# Fitting a nanobody to Sigma-70 region 4

The site on Sigma-70 region 4 posed a problem of mixed chemistry. Its largely helical surface placed glutamates, aspartates and arginines among methionines and aromatic rings. Covering nonpolar groups generally favors binding, but taking water away from a charge is costly unless a polar partner takes its place. A binder here had to manage both.

Target sequence: MTIDETRTFLKSYKSMANRVEYINNKMINVKSIRYDDAQRCSYGEPKTQNDYIIMKDEYLSQMQEIKDSIERLSSMTYRNILFYRYIECLSVYDIAEIMDYSPATVRTYILDAVKELSVIM

Starting nanobody sequence: EVQLVESGGGLVQPGGSLRLSCAASGFTFSSFYRIHWVRRAPGKGEELVARITLFLGKTYYADSVKGRFTISADISKNTAYLQMNSLRVEDTAVYYCARSKNYVIGYNGVGGLDHWGQGTLVTVSS

Modelled complex:
């Protein structure tokens, strides 16, 4: 993969996590609305609880694939720094504090880890 | 221009076998893509039959085809395959090869497919 393709793949984790949270909220709302009656099934794309379960399972499976790809890196430092950056979505400054690096070192290691991941993928 | 070209369809008796091929052009098979086989039977919607992740070759199969169908890919030939064994009359359909990017999720496995082949007809009858 290219470096840019690898970044796109890693960044998608947050987007999927946000969609899982949206689905979780919709499942709560679908449960509340089912008390009153079934939602529309023809227009406006209303979904059943089973539809939301299927959608959530697909997002969670893809999120796991992203984590599994990071775990293929041989360097524990590179695995940890990508996990903080792309899975936990921490700032460079938060990562620097946690790992006891400078922010400049964190930026360099993120780039190097993304580059190594792009090669092994 | 991205293209997927299916081949290997035809008429076969129940219990028979066919091997479908999907030759790709306009892009190279890489870990960035997944390859899918989708079928459309007469009077039915689209069904995801099989999917292969080109990273590590992880596969998915619909329950209706598990144990009978095998998806594979040859990255060096830029080609994916569907080996169909123990064919049944209900397997009669147009079979499509399709692509997705490794960061896209489609609802029910058929959403998020960005390129489709023209399809190849498989007919299973006596």
């Amino acid at each position: 993969m290219t470096i840019d393709e690898t970044r796109t793949f890693l960044k998608s984790y947050k987007s999927m996590a946000n969609r899982v949270e949206y689905i979780n909220n919709k499942m709560i709302n679908v449960k509340s609305i089912r008390y009153d009656d079934a939602q529309r099934c023809s227009y406006g794309e209303p979904k059943t609880q089973n539809d939301y379960i299927i959608m959530k399972d697909e997002y969670l499976s893809q999120m796991q694939e992203i984590k599994d790809s990071i775990e293929r890196l041989s360097s524990m430092t590179y695995r940890n720094i990508l996990f903080y950056r792309y899975i936990e979505c921490l700032s460079v400054y938060d990562i620097a504090e946690i790992m006891d690096y400078s922010p400049a070192t964190v930026r360099t290691y993120i780039l190097d880890a993304v580059k190594e991941l792009s090669v092994i993928m | 221009e991205v293209q997927l070209v299916e081949s290997g369809g035809g008429l076969v008796q129940p219990g028979g076998s066919l091997r479908l091929s999907c030759a790709a052009s306009g892009f190279t098979f890489s870990s960035f893509y997944r390859i899918h086989w989708v079928r459309r039977a007469p009077g039915k919607g689209e069904e995801l039959v099989a999917r292969i992740t080109l990273f590590l070759g992880k596969t998915y199969y619909a329950d209706s085809v598990k144990g009978r169908f095998t998806i594979s890919a040859d990255i060096s030939k830029n080609t994916a395959y569907l080996q169909m064994n123990s064919l049944r009359v209900e397997d009669t359909a147009v079979y499509y090869c399709a692509r997705s990017k490794n960061y896209v999720i489609g609802y029910n496995g058929v959403g998020g497919l960005d390129h489709w082949g023209q399809g190849t007809l498989v007919t299973v009858s006596s």

All structures and binding effects described here were inferred by computation, not observed in experiments. Each variant was compared with the parent, meaning the best design up to that point. Residues are numbered sequentially along each chain, not by an antibody scheme, and CDR1, CDR2 and CDR3 are the nanobody's binding loops.

## 1. F55→A

In the binder's CDR2, F55 rested against target residues S69, R72 and M121. The F55→A variant was predicted to bind more weakly than the parent and was set aside.

No reliable bound structure emerged. Alanine leaves only a methyl group, so the likely cost was the surface that the ring had covered.

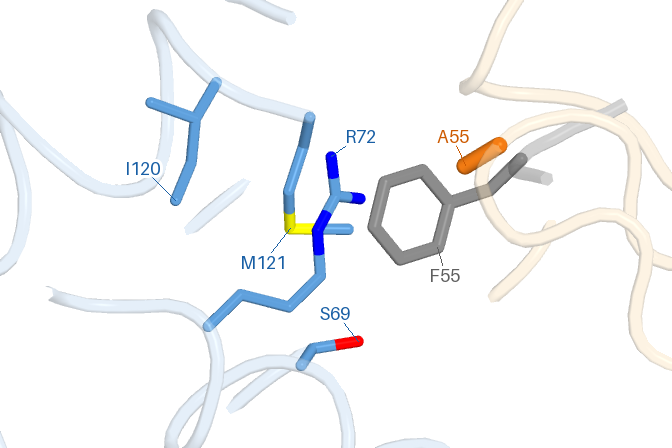
F55→A near target S69, R72, I120 and M121, with the old side chain in gray, the new one in orange and target residues in blue. Dashes in these pictures mark polar contacts in a single prediction; only those that persist from model to model count as bonds in the text.

## 2. T53→V

The binder's T53, also in CDR2, only grazed target E65. According to the model, T53→V likely diminished binding, so threonine stayed.

The variant could not be placed with confidence. Valine has nearly the shape of threonine but a methyl in place of the hydroxyl, which suggested that a polar group was preferable beside the target's carboxylate.

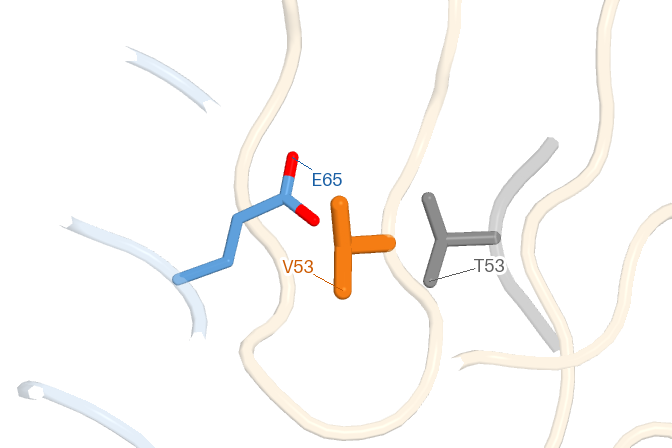
T53→V beside target E65.

## 3. F55→L and Y103→D

Binder F55 lay against target S69, R72 and M121, while Y103 in CDR3 touched target T8. With F55→L and Y103→D introduced, predicted affinity fell, and neither was kept.

The new contacts were uncertain. Both positions lost an aromatic ring, and aspartate brought negative charge toward an acid-rich surface, but either replacement could have been responsible.

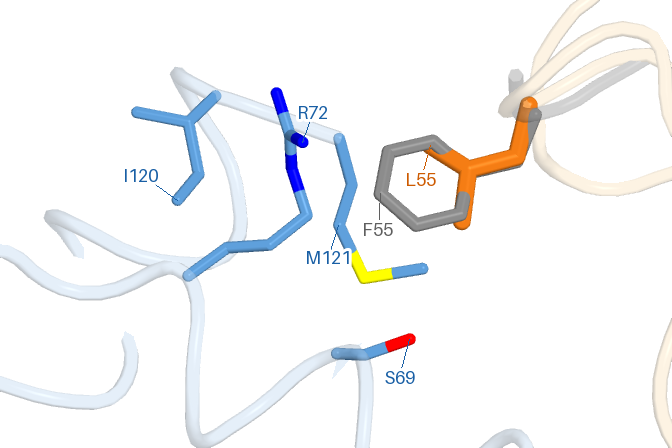
F55→L overlaid on the parent's pose, with target S69, R72, I120 and M121.

## 4. T53→Q and I105→V

Binder T53 sat just within reach of target E65, and I105 in CDR3 nestled against target M16, Y59 and Q62. For the variant carrying T53→Q and I105→V, computed binding was weaker than the parent's, and the pair was dropped.

There was no dependable pose to inspect. Glutamine may have been too long for its place, or valine too short to cover the same patch as isoleucine.

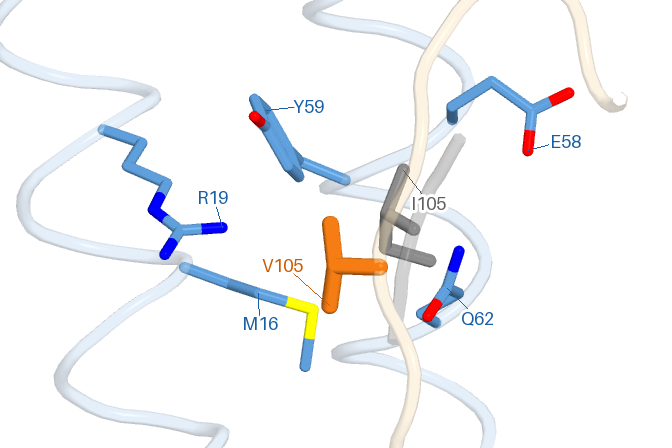
I105→V among target M16, R19, E58, Y59 and Q62.

## 5. I105→P

This replacement put proline at the binder position touching target M16, Y59 and Q62. The model indicated that I105→P probably weakened binding, so isoleucine remained.

The bound arrangement was unresolved. Proline restricts the backbone and lacks isoleucine's reach, so it may have disturbed both loop shape and packing.

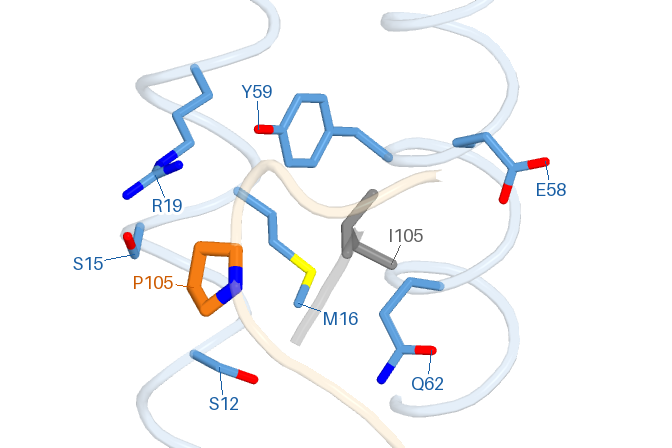
I105→P overlaid on the parent's pose, with target residues including M16, R19, Y59 and Q62.

## 6. L56→D

L56 in the binder's CDR2 leaned on target R72. Once L56→D was introduced, modelled affinity dropped, and the parent was retained.

Aspartate can pair with arginine, but no trustworthy structure supported such a salt bridge. Leucine may have been useful for covering the hydrocarbon part of the arginine, and nearby target acids may have repelled the new charge.

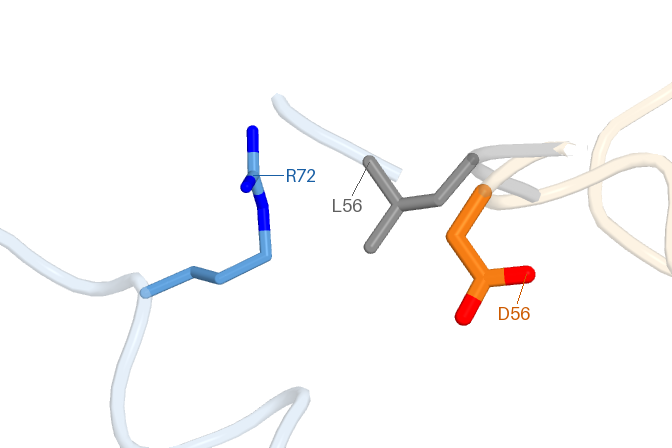
L56→D superimposed on the parent's pose beside target R72.

## 7. N102→Y

In CDR3, binder N102 contacted target F9 and made a backbone hydrogen bond to target Q62. The N102→Y variant was expected to bind less strongly than the parent and was not carried forward.

Its contacts could not be assigned reliably. Tyrosine's long, rigid side chain may have been hard to accommodate here.

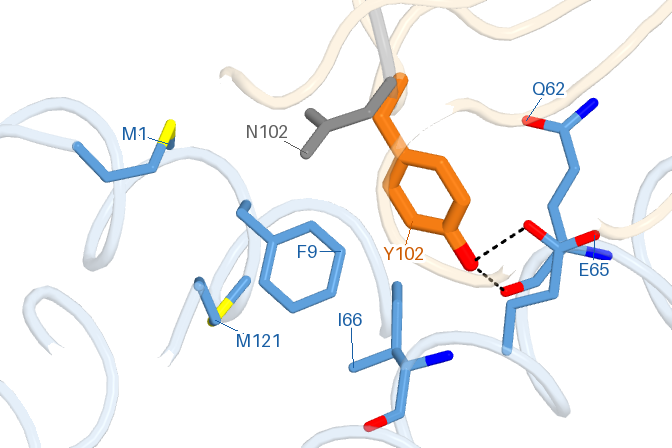
N102→Y among target M1, F9, Q62, E65, I66 and M121.

## 8. L56→T

Here the binder leucine lying against target R72 became threonine. By the model's account, L56→T likely reduced binding, so leucine stayed.

Again no clear pose emerged. Since threonine is neutral, charge could not explain both results at this position. Loss of leucine's nonpolar reach was a plausible common cause.

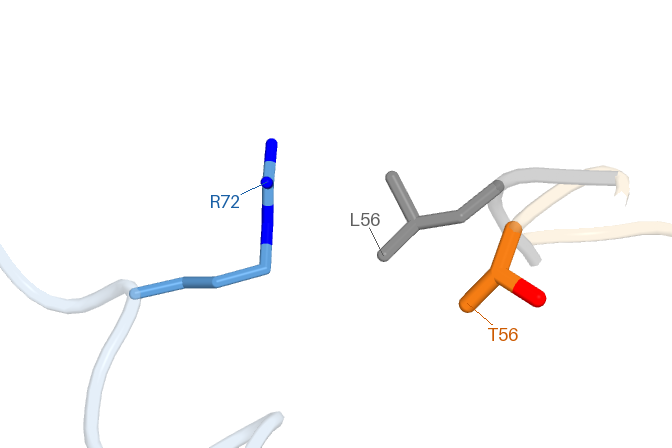
L56→T overlaid on the parent's pose next to target R72.

## 9. N102→R and Y103→I

Binder N102 touched target F9 and bonded through its backbone to target Q62, while its neighbor Y103 met target T8. With N102→R and Y103→I in place, computed affinity declined, and both were discarded.

The model did not settle on a bound geometry. A bulky charge beside the target's phenylalanine could have been costly, as could losing the tyrosine ring, and the effects could not be separated.

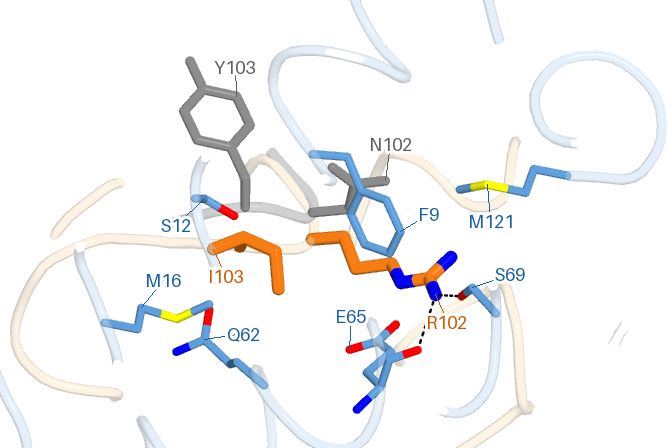
N102→R and Y103→I with target residues including F9, S12, M16, Q62 and E65.

## 10. N102→L

This replacement put leucine in place of the binder asparagine that contacted target F9 and Q62. The N102→L variant was predicted to bind more strongly than the parent and became the new parent.

L102 packed against target M1 and F9, without the backbone bond to Q62, and the nanobody shifted. Hydrogen bonds appeared from binder R51 to target S61, binder T53 to target E65, and the binder F55 backbone to target R72. Meanwhile, binder S31, L56 and I105 lost their packing against target M1, R72 and Q62, respectively.

Leucine is close to asparagine in size but nonpolar, and it probably suited the methionine and phenylalanine without tyrosine's bulk. Some of the benefit may also have come from the shift.

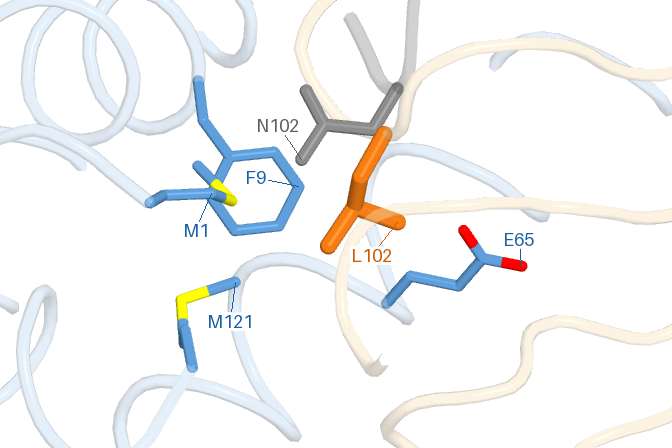
N102→L among target M1, F9, E65 and M121.

## 11. F32→K and T53→S

In the new parent, F32 in CDR1 touched target M1, and binder T53 both packed against and hydrogen-bonded to target E65. The model suggested that F32→K and T53→S together likely enhanced binding, and both were carried forward.

K32 kept the M1 contact and added a salt bridge to target E5, while S53 preserved the bond to E65. Binder L56 traded contact with target E65 for R72, and binder F55 lost its backbone bond to R72. Lysine's hydrocarbon stem and charged tip seemed well matched to a methionine beside a glutamate, although neither replacement was tested alone.

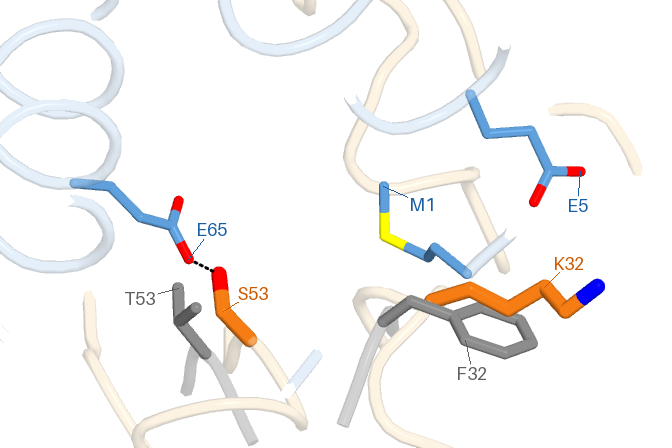
F32→K and T53→S with target M1, E5 and E65.

## 12. Y103→A and Y107→F

By now, binder Y103 lay across target M1, E5, T8 and F9 and hydrogen-bonded to E5. Further along CDR3, Y107 rested on target Y59. With Y103→A and Y107→F introduced, predicted affinity fell sharply, so both tyrosines stayed.

No convincing complex was obtained. Removing the broadly engaged ring at 103 was the larger chemical change, but the missing hydroxyl at 107 may also have mattered.

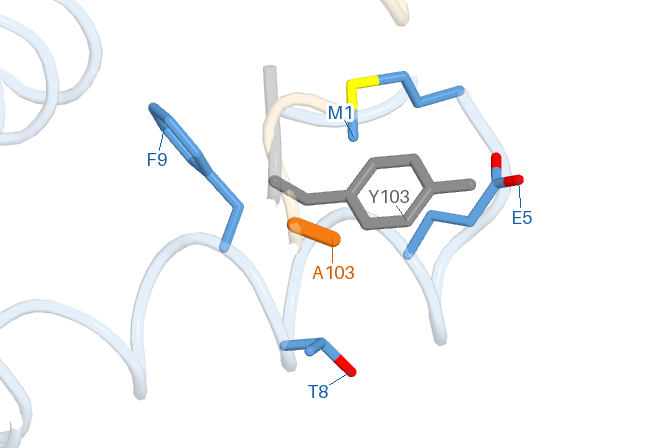
Y103→A against target M1, E5, T8 and F9.

## 13. G109→Y

G109 in the binder's CDR3 made a backbone hydrogen bond to target E58. Modelled binding for the G109→Y variant was far weaker than for the parent, which kept its glycine.

The variant's position on the target was uncertain. Glycine permits tight approaches and unusual backbone angles, and a large ring may have interfered with either.

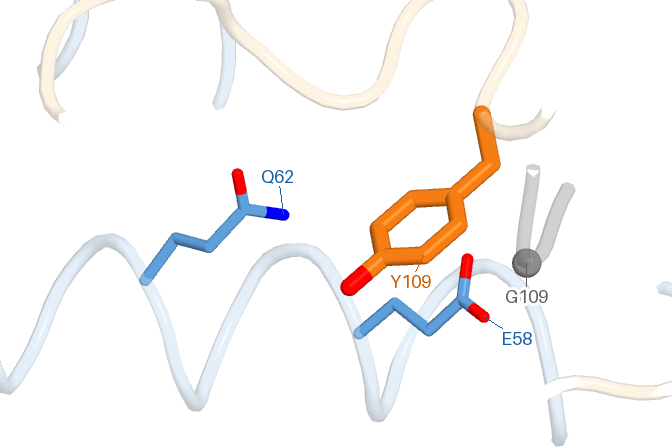
G109→Y superimposed on the parent's pose near target E58 and Q62.

## 14. G106→I

Another CDR3 glycine, G106, made a backbone hydrogen bond to target Q62. According to the model, G106→I likely strengthened binding by a large margin, and this variant became the parent.

I106 retained the backbone bond and laid its side chain against Q62, while binder R51 lost its hydrogen bond to target S61. Isoleucine probably filled unused space around an existing polar contact, and its branched side chain may also have steadied the loop.

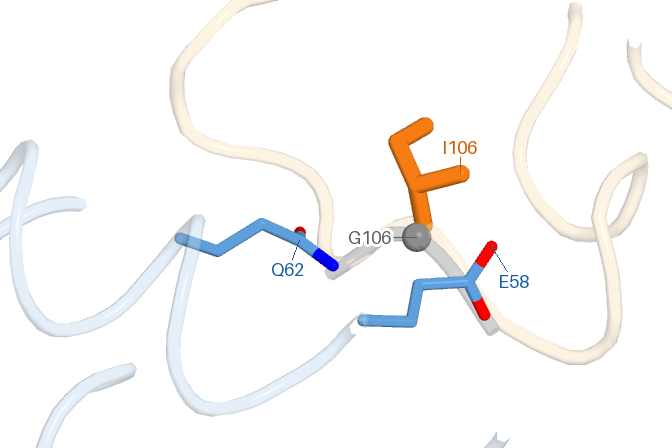
G106→I beside target E58 and Q62.

## 15. S31→I

In CDR1, binder S31 touched target M121 and hydrogen-bonded to its backbone. With S31→I in place, computed affinity dropped steeply, and serine was retained.

I31 still contacted M121 but had no hydroxyl to form the bond. The salt bridge from binder K32 to target E5 also disappeared. Extra nonpolar surface apparently could not make up for these polar links.

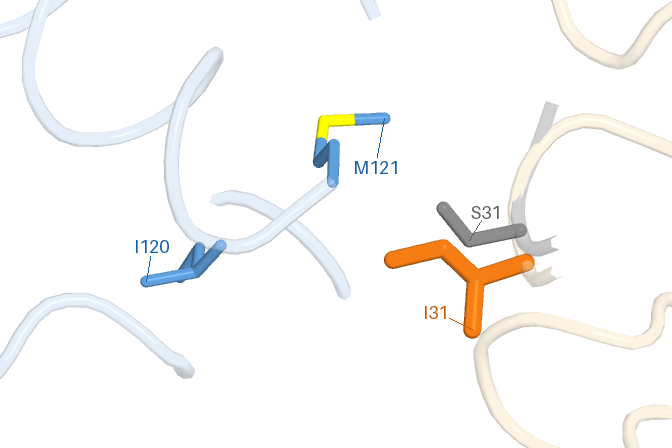
S31→I next to target I120 and M121.

## 16. F55→K and I106→V

Binder F55 covered target S69, R72, I120 and M121, while binder I106 met target Q62 with both backbone and side chain. The variant combining F55→K and I106→V was predicted to bind much more weakly than the parent and was set aside.

K55 merely brushed R72, and V106 kept the backbone bond but lost the packing. Binder L56 and K58 no longer packed against target D68, although binder R51 regained its bond to target S61. Both replaced positions gave up close contact, so either or both could have caused the decline.

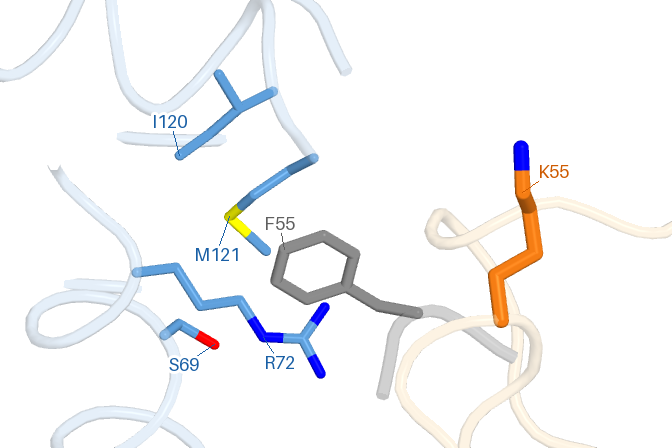
F55→K with target S69, R72, I120 and M121.

## 17. N108→Y

N108 in the binder's CDR3 held target E58 through a backbone hydrogen bond. The model indicated that N108→Y likely diminished binding, so asparagine stayed.

Y108 preserved that bond and added packing against target M55. The contacts did not explain the result.

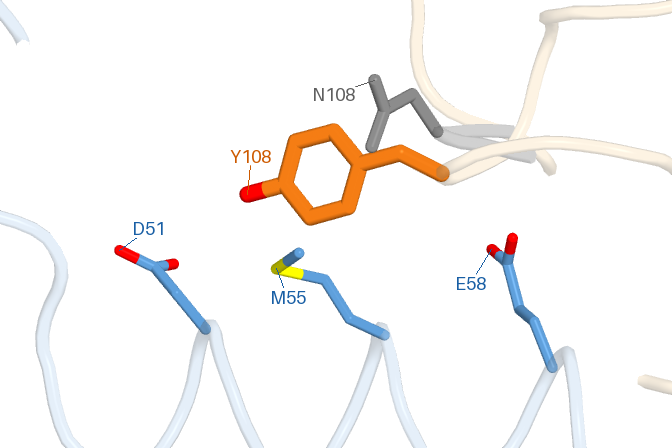
N108→Y near target D51, M55 and E58.

## 18. L102→Y and G109→F

Binder L102 sat against target M1 and F9, and the backbone of binder G109 bonded to target E58. With L102→Y and G109→F introduced, expected affinity fell a long way, and the parent was unchanged.

Y102 kept leucine's contacts, reached target E65 and M121, and hydrogen-bonded to target S69. F109 kept the backbone bond and touched target I54 and M55, and binder R51 bonded to target S61. However, target E5 lost its salt bridge with binder K32 and its hydrogen bond with binder Y103, and binder Y60 lost contact with target E58.

Making room for the rings may have disrupted more valuable interactions. Their effects were not separated here, though tyrosine alone at either position had lowered predicted binding in earlier parents.

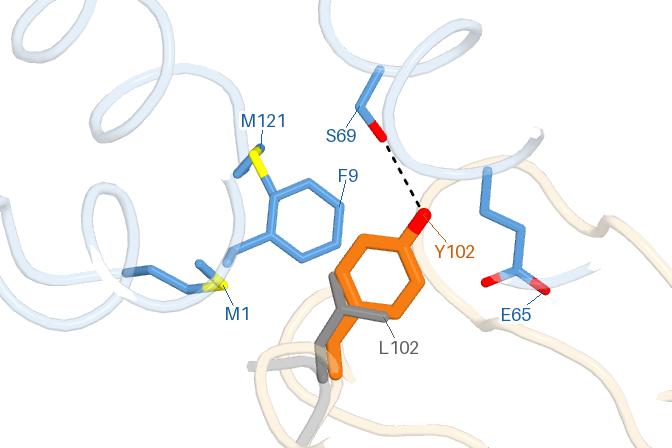
L102→Y among target M1, F9, E65, S69 and M121.

## The resulting design

The best design overall was variant 14, which carried F32→K, T53→S, N102→L and G106→I. It was predicted to bind far more strongly than the starting nanobody, and its interface was modelled with confidence.

Final sequence: EVQLVESGGGLVQPGGSLRLSCAASGFTFSSKYRIHWVRRAPGKGEELVARISLFLGKTYYADSVKGRFTISADISKNTAYLQMNSLRVEDTAVYYCARSKLYVIIYNGVGGLDHWGQGTLVTVSS

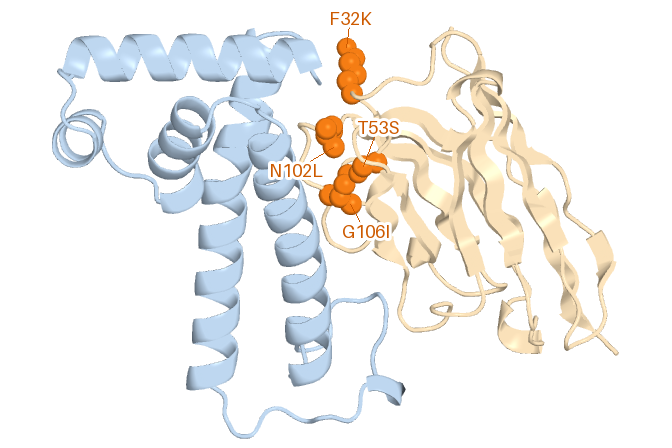
The whole final complex, with the target in pale blue, the binder in pale orange and the side chains that differ from the start as orange spheres.

## What this target wants from a binder

In CDR3, the predictions favored medium-sized nonpolar side chains at particular places: leucine at 102 against target M1 and F9, isoleucine at 105 against target S12, M16, R19 and Y59, and isoleucine at 106 against target Q62. Binder Y103 spread over the start of the target chain, and binder Y107 met target Y59, though neither was changed alone. The binder's backbone supplied hydrogen bonds from 106 to target Q62 and from 108 and 109 to target E58.

In CDR2, they favored an aromatic ring at 55 over target S69, R72, I120 and M121, with leucine at 56 against target D68 and R72. A small hydroxyl-bearing residue at 53 suited target E65. In CDR1, the preferred design had serine at 31 bonding to the backbone of target M121, and lysine at 32 paired with target E5. Other target acids had partners that were never varied: binder R34, R51 and K58 formed salt bridges with target E65, E58 and D68, respectively, and binder Y60 hydrogen-bonded to target D57.

The predictions argued against removing the binder's ring at 55, placing short polar residues at 56 or proline at 105, and trading the hydroxyls at 31 or 53 for hydrocarbon. They also disfavored tyrosine at 102, 108 and 109. Added bulk was favored where it appeared to fit snugly and left the main polar links to the target intact.